# Antibody changes against a YCII-related domain-containing protein

The target was a bacterial YCII-related domain-containing protein.

Target sequence: MILYSAYFKTVNKALDEEIRQAHLDYIYKLMDDGVIVAKGPFTDHSGGLIIYKASDFEEASGYVMQDPVCLHGSRTVEIKEWKSSLEV

Starting antibody Fv, with each chain numbered sequentially: VH: DVQLQESGPSLVKPSQTLSLTCSVTGDSVSSGVWSWIRKFPGNRLEYMGYVLPFGNTYYNPSLKSRISITRDTSKNQYYLDLNSVTTEDTATYYCANYSGDYWGQGTLVTVSA VL: DIVLTQSPATLSVTPGNSVSLSCRASQSVKRVLHWYQQKSHESPRLLIKFASTLESGIPSRFSGSGSGTDFTLSINSVETEDFGMYFCQQSYRTLQTFGGGTKLEIK

Folding the sequences together gives this model.
């Protein structure tokens, strides 16, 4: 199925720590809504990967860019449409 | 060095559409999050909404049926349209970046017959 | 909506004295609360972000503290240029809201 990957890179660690709980609250809300199907930090602590369910790139970009880490600029992000073997 | 400047009419009649432009220099409208905020007489501030990268928007629910925030990345501008205004929409309107580091000077818009 | 209640509404102070301004949120905003100054005929100026982080170029006599629902802006040894309005703002929720403001005026 078509999913959307967001590859986050932390660029301001101090700011990211200040807003970490707001970010987590947002992520868990989207997981509860069925929008986020997978998430996790990279083991090298450089950032993380989140996988979104959306009807198109515009909807997916809306979910990604409303994340506090994007709104406040503690991370950069790359969004890609992903033809996944997953069915969710 | 980022600068924002509001422009538009200072007087709008009731039931018309209030239309404002924010011109941005020193940063790209396409890569940031850009807001409209207004200040009513009596010093009450209201967050109206914002436009994200890729053109997505968020609107204050109290304005949702009347507000539109758009952008023109080739001119490096973003816009506020507020439909069906009343005298209660009289305010100083500000454009600002999302984090609040940069604000325009503000423009007073009076809604009067 | 998260309501931010600022107190007092007006604070009269003699220059050189210290003051504290209060902002109380109707529900927790964690540390995602910011303070602005607005002088007459000027746009708002960001002073403090994320409860306690001083914005670049803001004098060190300004400081912020608190988390959750109770926040304080402190001005140590008030100067004449400090008179004006002070607003708190939360951006923890998608709908951002402002407090009603505190007017700091000369006694």
């Amino acid at each position: 199925m078509i999913l959307y990957s967001a590859y986050f890179k932390t660029v301001n660690k101090a700011l990211d720590e200040e807003i970490r709980q707001a970010h987590l609250d947002y992520i868990y809300k989207l997981m509860d809504d069925g929008v986020i199907v997978a998430k996790g930090p990279f083991t090298d602590h450089s950032g993380g990967l989140i996988i979104y369910k959306a009807s198109d790139f515009e909807e997916a970009s809306g979910y990604v860019m409303q994340d506090p880490v994007c709104l406040h600029g503690s991370r950069t992000v790359e969004i890609k449409e992903w033809k996944s073997s997953l069915e969710v | 060095d980022v600068q924002l400047q509001e422009s538009g009419p200072s007087l709008v009649k009731p039931s018309q559409t209030l239309s404002l432009t924010c011109s941005v220099t020193g940063d790209s409208v396409s890569s940031g999050v850009w807001s409209w905020i207004r200040k009513f007489p009596g010093n009450r501030l209201e967050y109206m909404g914002y436009v994200l990268p890729f053109g997505n928007t968020y609107y204050n629910p109290s304005l949702k049926s009347r507000i539109s925030i758009t952008r023109d990345t080739s001119k490096n501008q973003y816009y506020l349209d507020l439909n069906s205004v009343t005298t209660e929409d009289t305010a100083t309107y500000y454009c600002a970046n999302y984090s609040g580091d940069y604000w325009g000077q503000g423009t007073l818009v009076t809604v009067s017959a | 909506d998260i309501v931010l209640t600022q107190s007092p509404a007006t604070l009269s102070v003699t220059p050189g004295n210290s003051v504290s301004l209060s902002c109380r949120a109707s529900q927790s905003v964690k540390r995602v609360l910011h303070w602005y100054q607005q002088k007459s005929h000027e746009s708002p100026r960001l002073l403090i972000k994320f409860a306690s982080t001083l914005e670049s170029g803001i004098p060190s006599r300004f400081s912020g503290s608190g988390s959750g629902t109770d926040f304080t802006l402190s001005i140590n040894s008030v100067e004449t240029e400090d008179f004006g309005m002070y607003f708190c703002q939360q951006s923890y929720r998608t709908l951002q809201t402002f407090g009603g403001g505190t007017k700091l005026e000369i006694k």

All structures and binding outcomes here were computed by a prediction model, and none was measured.

## Trial 1: heavy-chain L52Q/P53Q

On this prediction, heavy-chain L52Q/P53Q in CDR-H2 would make binding stronger than in the starting design. L52 and P53 had both rested against M65 in a target helix. The glutamines kept that contact, Q52 added a hydrogen bond to the M65 backbone, and heavy-chain Y98 reached target H72. Glutamine can pack with its methylenes while bonding through its amide, which may explain the gain, though neither change was tested alone. The pair became part of the working design.

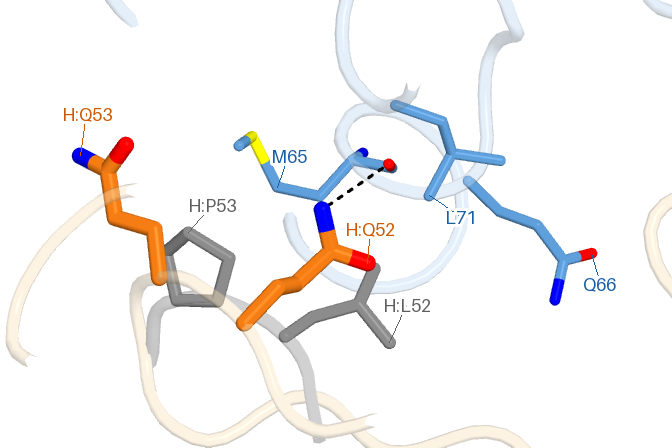
Heavy-chain L52Q/P53Q near target M65, Q66 and L71, with old side chains in gray, new ones in orange and target residues in blue. These views use one predicted model apiece and draw its polar contacts as dashes; the description keeps to bonds found in a majority of the models.

## Trial 2: heavy-chain V33G/N56F and light-chain K30S/V32N

For heavy-chain V33G/N56F (CDR-H1 and CDR-H2) with light-chain K30S/V32N (CDR-L1), the predicted call was that binding went sharply down. Heavy-chain V33 and N56 had contacted target L71 and M65, respectively. Light-chain K30 had met target Q21, while V32 grazed target E18 and H72. The variant could not be placed reliably, so its contacts were unknown and no single change could be blamed. The set was discarded.

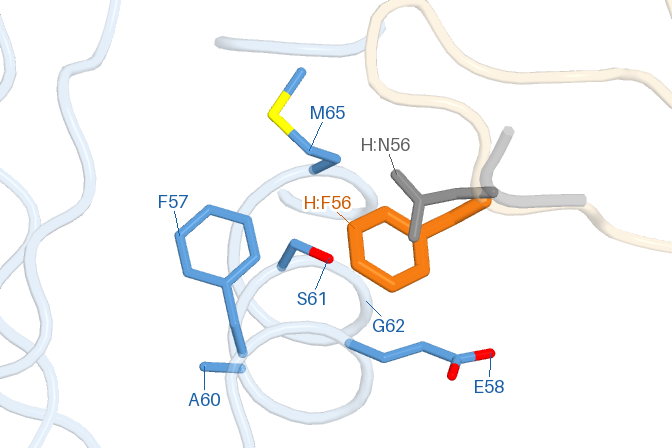
Heavy-chain N56F, laid onto the earlier design's pose, near target F57, E58, S61, G62 and M65.

## Trial 3: light-chain K30S

The light-chain K30S variant was a keeper, predicted to bind far better. The lysine had lain against target Q21, whereas serine only brushed target E18. The new packing came from other light-chain residues: V32 met target I19, and Y92 met target Q21 and D25. Shortening the side chain probably let these neighbors settle against the helix. A change from a losing set had proved useful alone, and it joined the working design.

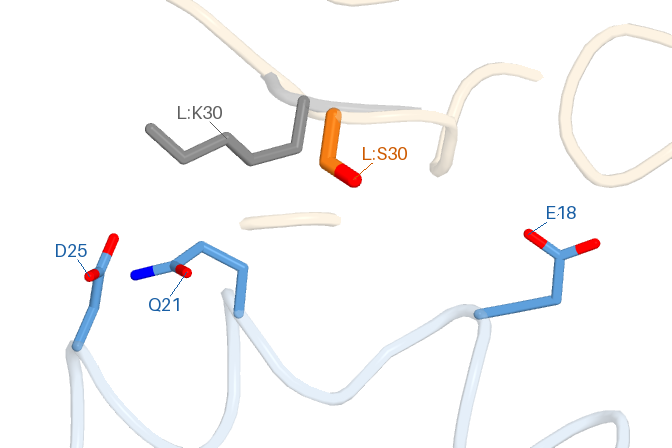
Light-chain K30S near target E18, Q21 and D25.

## Trial 4: heavy-chain S99T

The computed binding call for heavy-chain S99T in CDR-H3 was a large loss. Serine had made no consistent contact, and threonine now touched target Q66 and L71. However, the antibody moved: heavy-chain F54 left target F57 and S61, and heavy-chain N56 lost its hydrogen bond to S61. The extra methyl group may have acted as a wedge, gaining local contact at the expense of CDR-H2. Serine stayed.

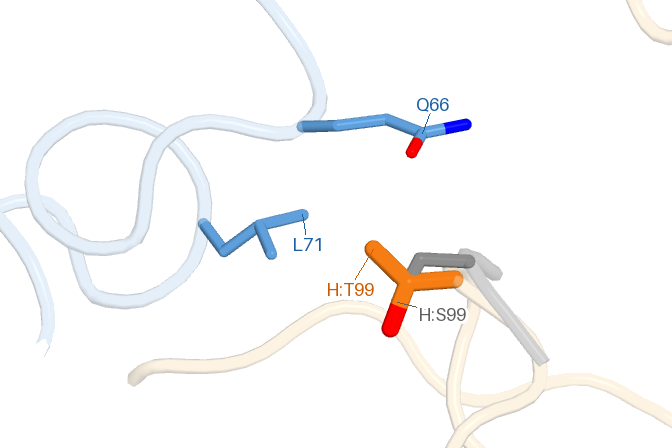
Heavy-chain S99T near target Q66 and L71, with the old binder laid onto the new pose.

## Trial 5: light-chain Y92I

Compared with the working design, light-chain Y92I in CDR-L3 produced much looser predicted binding. Tyrosine had covered target Q21, A22 and D25 and hydrogen-bonded to D25. Isoleucine only skimmed A22, and light-chain V32 also lost target I19. A shorter, branched side chain with no polar group apparently could not replace the ring and hydroxyl, so tyrosine was retained.

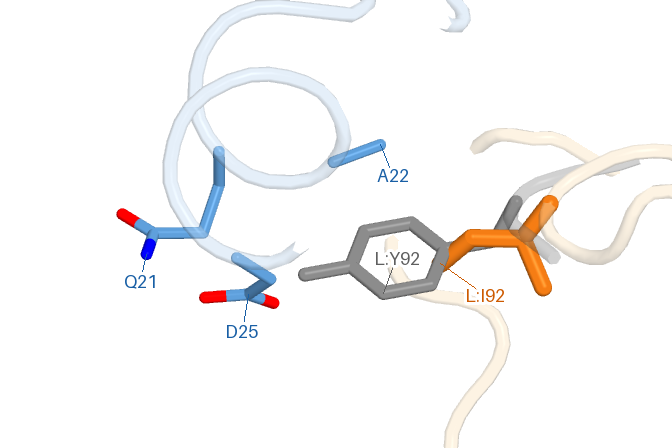
Light-chain Y92I near target Q21, A22 and D25.

## Trial 6: heavy-chain N56P and light-chain R31H/F50W/T94W

On this prediction, heavy-chain N56P with light-chain R31H/F50W/T94W would make binding much weaker. Proline gave up the hydrogen bond to target S61, and histidine in CDR-L1 gave up the salt bridge to target E18. The tryptophans merely preserved existing contacts: W50 in CDR-L2 with target L15, E18 and I19, and W94 in CDR-L3 with target Q66. The antibody also repositioned, and heavy-chain F54 lost target F57 and S61. The missing polar interactions and added bulk could each have contributed. None of the changes was kept.

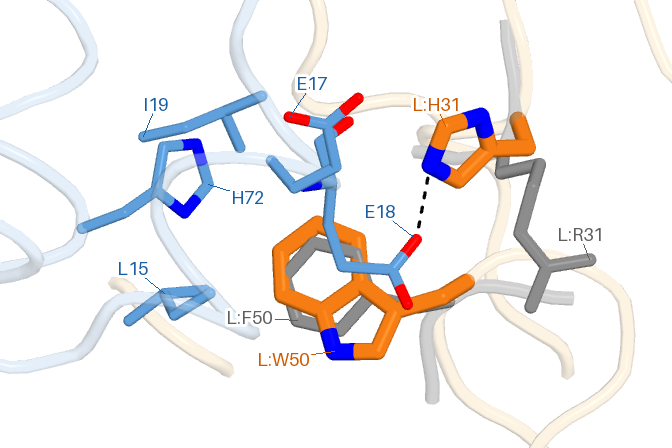
Light-chain F50W/R31H near target L15, E18, I19 and H72.

## Trial 7: light-chain R31H

For light-chain R31H alone, the predicted call was that binding went down. Arginine had formed a salt bridge with target E18, which histidine hardly reached. Light-chain F50 gained contact with target H72 and light-chain Y92 bonded to the target Q21 backbone, but neither made up the difference. Histidine is shorter and mostly uncharged at neutral pH, so it probably suited the glutamate poorly. Arginine stayed, although this smaller loss suggested that R31H was only part of the problem in trial 6.

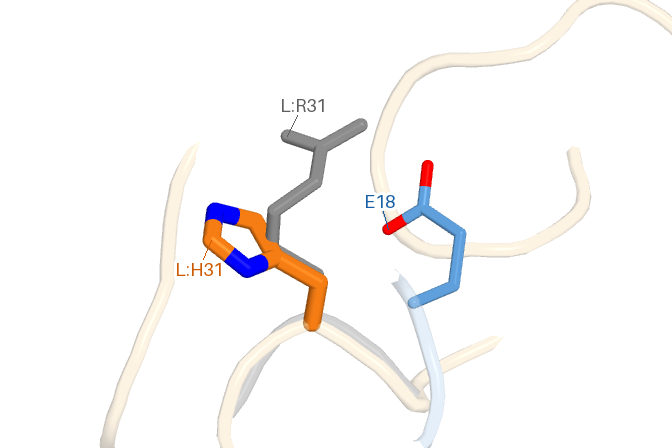
Light-chain R31H beside target E18.

## Trial 8: heavy-chain Q52F

The heavy-chain Q52F variant was dropped, with far worse predicted binding. Phenylalanine touched target M65, Q66 and L71, but could not make glutamine's hydrogen bond to the M65 backbone. Nearby, heavy-chain F54 lost target F57 and S61. Together with the earlier leucine, this suggested that position 52 benefited more from a flexible hydrogen-bond donor than from hydrophobic bulk.

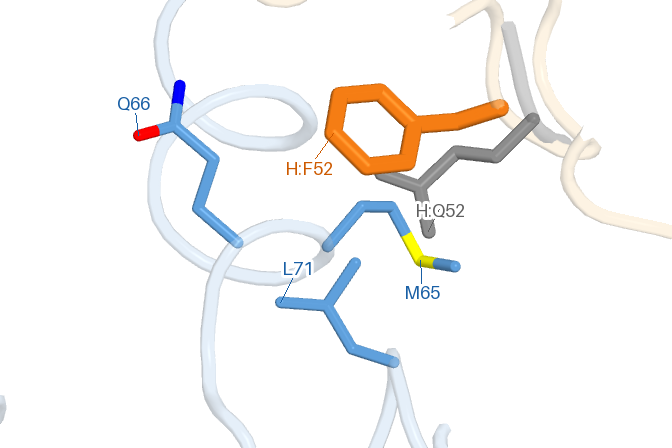
Heavy-chain Q52F near target M65, Q66 and L71.

## Trial 9: heavy-chain F54V/Y98F

The modelled binding call for heavy-chain F54V/Y98F, in CDR-H2 and CDR-H3, was a large loss. F54 had spanned target F57, S61, M65 and I79, while valine reached only M65. F98 kept tyrosine's contacts with target L71 and H72. Elsewhere, heavy-chain N56 lost its bond to target S61 and light-chain T94 left target Q66, though light-chain Y92 gained a bond to the target Q21 backbone. Removing the ring from a largely hydrophobic patch was the likelier cause, but F54V was not isolated. Both changes were set aside.

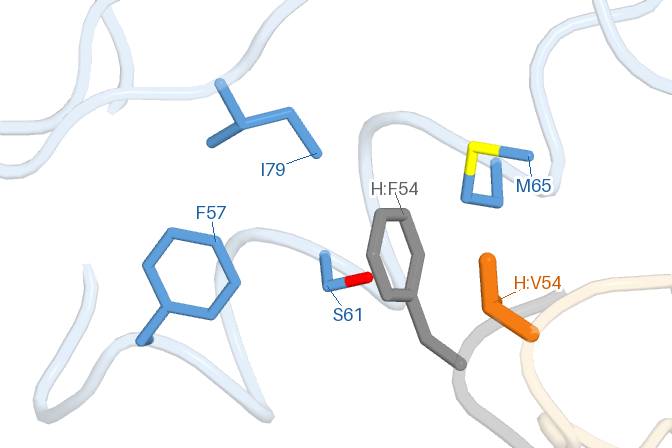
Heavy-chain F54V near target F57, S61, M65 and I79.

## Trial 10: light-chain T94A

Compared with the working design, light-chain T94A produced tighter predicted binding. Threonine and alanine both rested against target Q66, so the contacts did not explain the gain. A methyl group was apparently enough at this CDR-L3 position, and alanine was carried forward.

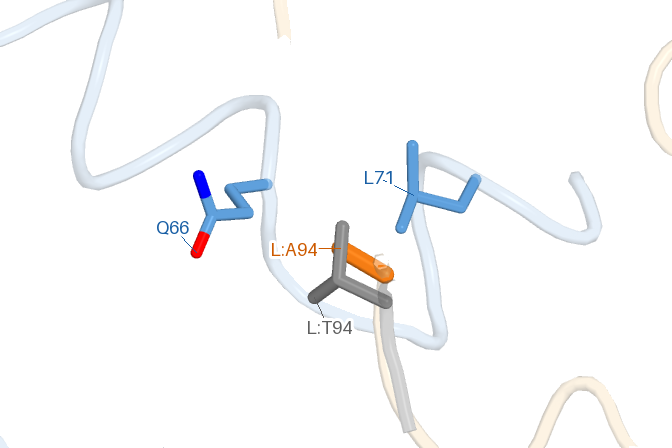
Light-chain T94A near target Q66 and L71.

## Trial 11: heavy-chain S30A/S31E/Q53R/Y58G

On this prediction, heavy-chain S30A/S31E/Q53R/Y58G would make binding stronger. Positions 30 and 31 in CDR-H1 had no lasting target contact before or after. In CDR-H2, glycine gave up Y58's contact with target Q66, while R53 kept glutamine's packing against target M65 and added a hydrogen bond to the backbone of V77, in a target strand. Arginine's reach offered a plausible explanation, but the gain belonged to the set. All four changes entered the working design.

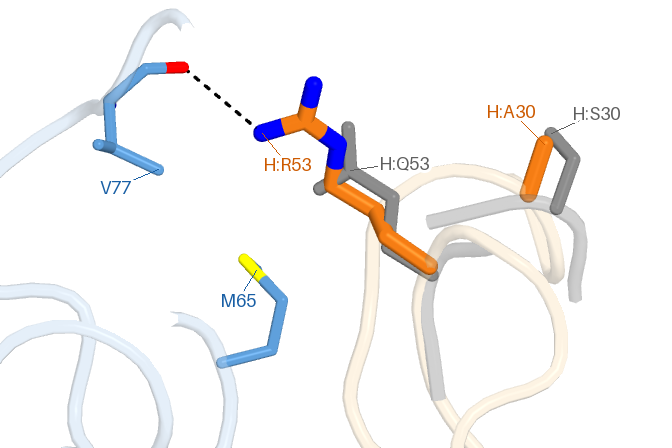
Heavy-chain Q53R/S30A, with target M65 and V77.

## Trial 12: light-chain F50T/Y92H

For light-chain F50T/Y92H, the predicted call was that binding went steeply down. Threonine contacted and hydrogen-bonded to target E18 but lost phenylalanine's hold on target L15 and I19. H92 kept target A22 and the bond to D25, while losing tyrosine's packing against Q21 and D25. Light-chain R31 also lost its salt bridge to E18. Light-chain S30 now met target Q21 and light-chain S91 bonded to target H72, but such gains apparently could not replace the lost packing and charge pair. The pair was rejected.

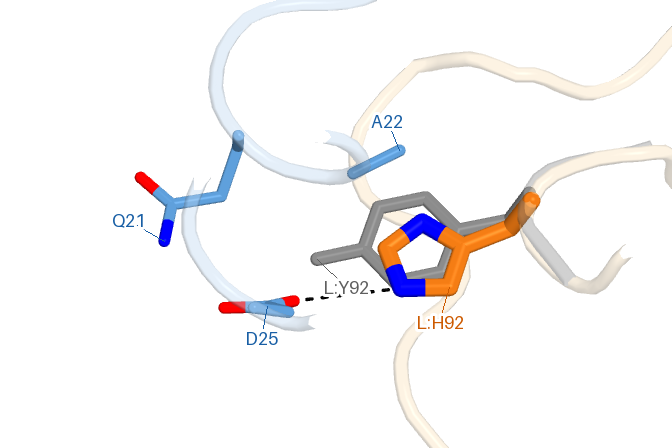
Light-chain Y92H near target Q21, A22 and D25.

## Trial 13: heavy-chain Y98I and light-chain R31W/S91Q/Y92H

The variant combining heavy-chain Y98I with light-chain R31W/S91Q/Y92H was dropped, with far worse predicted binding. Every replaced residue had engaged the target. Heavy-chain Y98 had covered L71 and H72, while light-chain R31 paired with E18, S91 bonded through its backbone to H72, and Y92 lay along Q21, A22 and D25. No trustworthy arrangement of the complex emerged, so the cost of each change remained unknown.

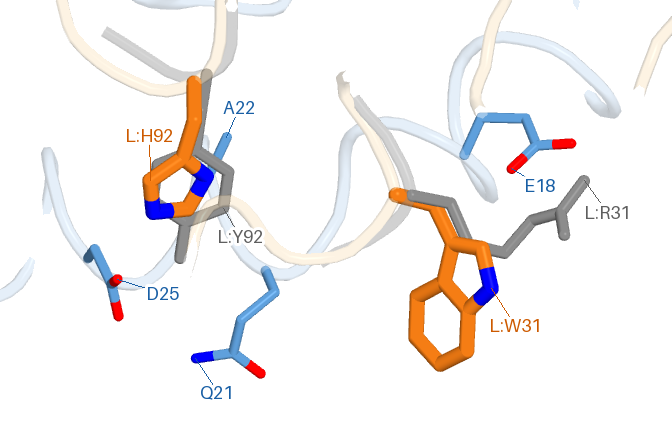
Light-chain Y92H/R31W, laid onto the earlier design's pose, near target E18, Q21, A22 and D25.

## Trial 14: heavy-chain N56Q

The predicted binding call for heavy-chain N56Q was essentially no change. Glutamine preserved the hydrogen bond to target S61, added one to the target E58 backbone, and lay against target S61 and G62 instead of M65. Either amide seemed adequate, and the longer side chain's extra flexibility may have offset its new bond. The working design kept asparagine.

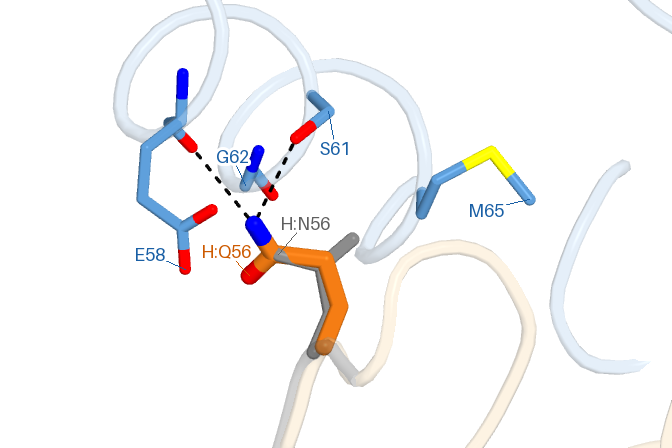
Heavy-chain N56Q near target E58, S61, G62 and M65.

## Trial 15: heavy-chain R53P

Compared with the working design, heavy-chain R53P produced looser predicted binding. Restoring the original proline preserved contact with target M65 but removed the bond to the target V77 backbone. Heavy-chain F54 also lost target F57, S61 and I79. Proline cannot donate a hydrogen bond, and its constrained backbone may have positioned the neighboring ring less well. Arginine stayed.

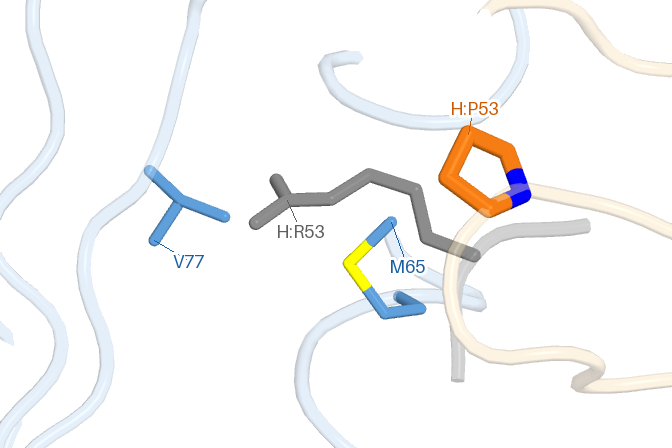
Heavy-chain R53P near target M65 and V77.

## Trial 16: light-chain S91Y

On this prediction, light-chain S91Y in CDR-L3 would make binding much weaker. Tyrosine pressed against target H72, replacing the hydrogen bond from serine's backbone. The antibody shifted, heavy-chain R53 lost its bond to target V77, and light-chain Y92 lost its packing against target D25. The ring was probably too large for this spot, disturbing both chains' fit. Serine was retained.

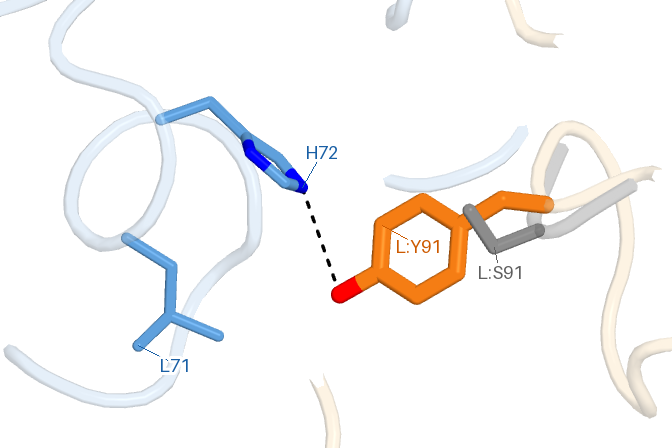
Light-chain S91Y near target L71 and H72, with the old binder laid onto the new pose.

## The final design

The best design came from trial 11. It carried heavy-chain S30A/S31E/L52Q/P53R/Y58G and light-chain K30S/T94A, had a confidently modelled interface, and was predicted to bind far better than the start.

Final sequence: VH: DVQLQESGPSLVKPSQTLSLTCSVTGDSVAEGVWSWIRKFPGNRLEYMGYVQRFGNTGYNPSLKSRISITRDTSKNQYYLDLNSVTTEDTATYYCANYSGDYWGQGTLVTVSA VL: DIVLTQSPATLSVTPGNSVSLSCRASQSVSRVLHWYQQKSHESPRLLIKFASTLESGIPSRFSGSGSGTDFTLSINSVETEDFGMYFCQQSYRALQTFGGGTKLEIK

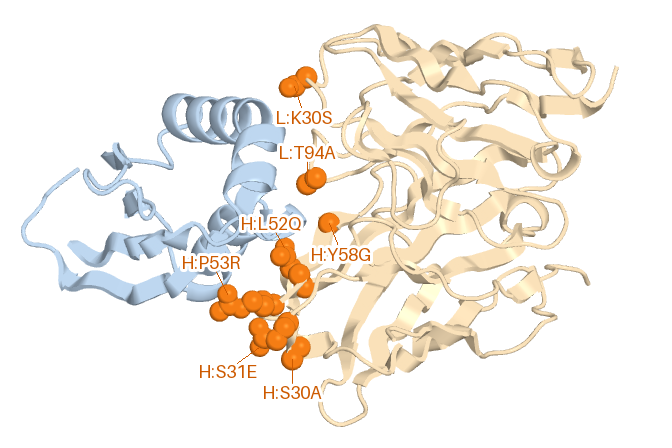
The final complex, with the target in pale blue, the binder in pale orange and side chains that differ from the start as orange spheres.

## What this target wants from a binder

Around target M65, the predictions favored heavy-chain residues that combined packing with hydrogen bonding: glutamine at 52 for the M65 backbone, arginine at 53 for the V77 backbone, and either amide at 56 for S61. Aromatic F54 bridged target F57, M65 and I79. Heavy-chain V33, Y50 and Y98 covered target L71, though their individual requirements were not isolated.

Along the target helix from L15 to D25, the predictions favored light-chain arginine at 31 for E18 and tyrosine at 92 for Q21, A22 and D25. Light-chain F50 supplied hydrophobic contact with target L15 and I19, supported by V32 at I19.

Small side chains were favored at light-chain 30, 91 and 94 and at heavy-chain 99. The predictions argued against removing the salt bridge, shrinking the rings at heavy-chain 54 or light-chain 50 and 92, and adding bulk near target Q66, L71 and H72, where new local contacts repeatedly came with losses elsewhere.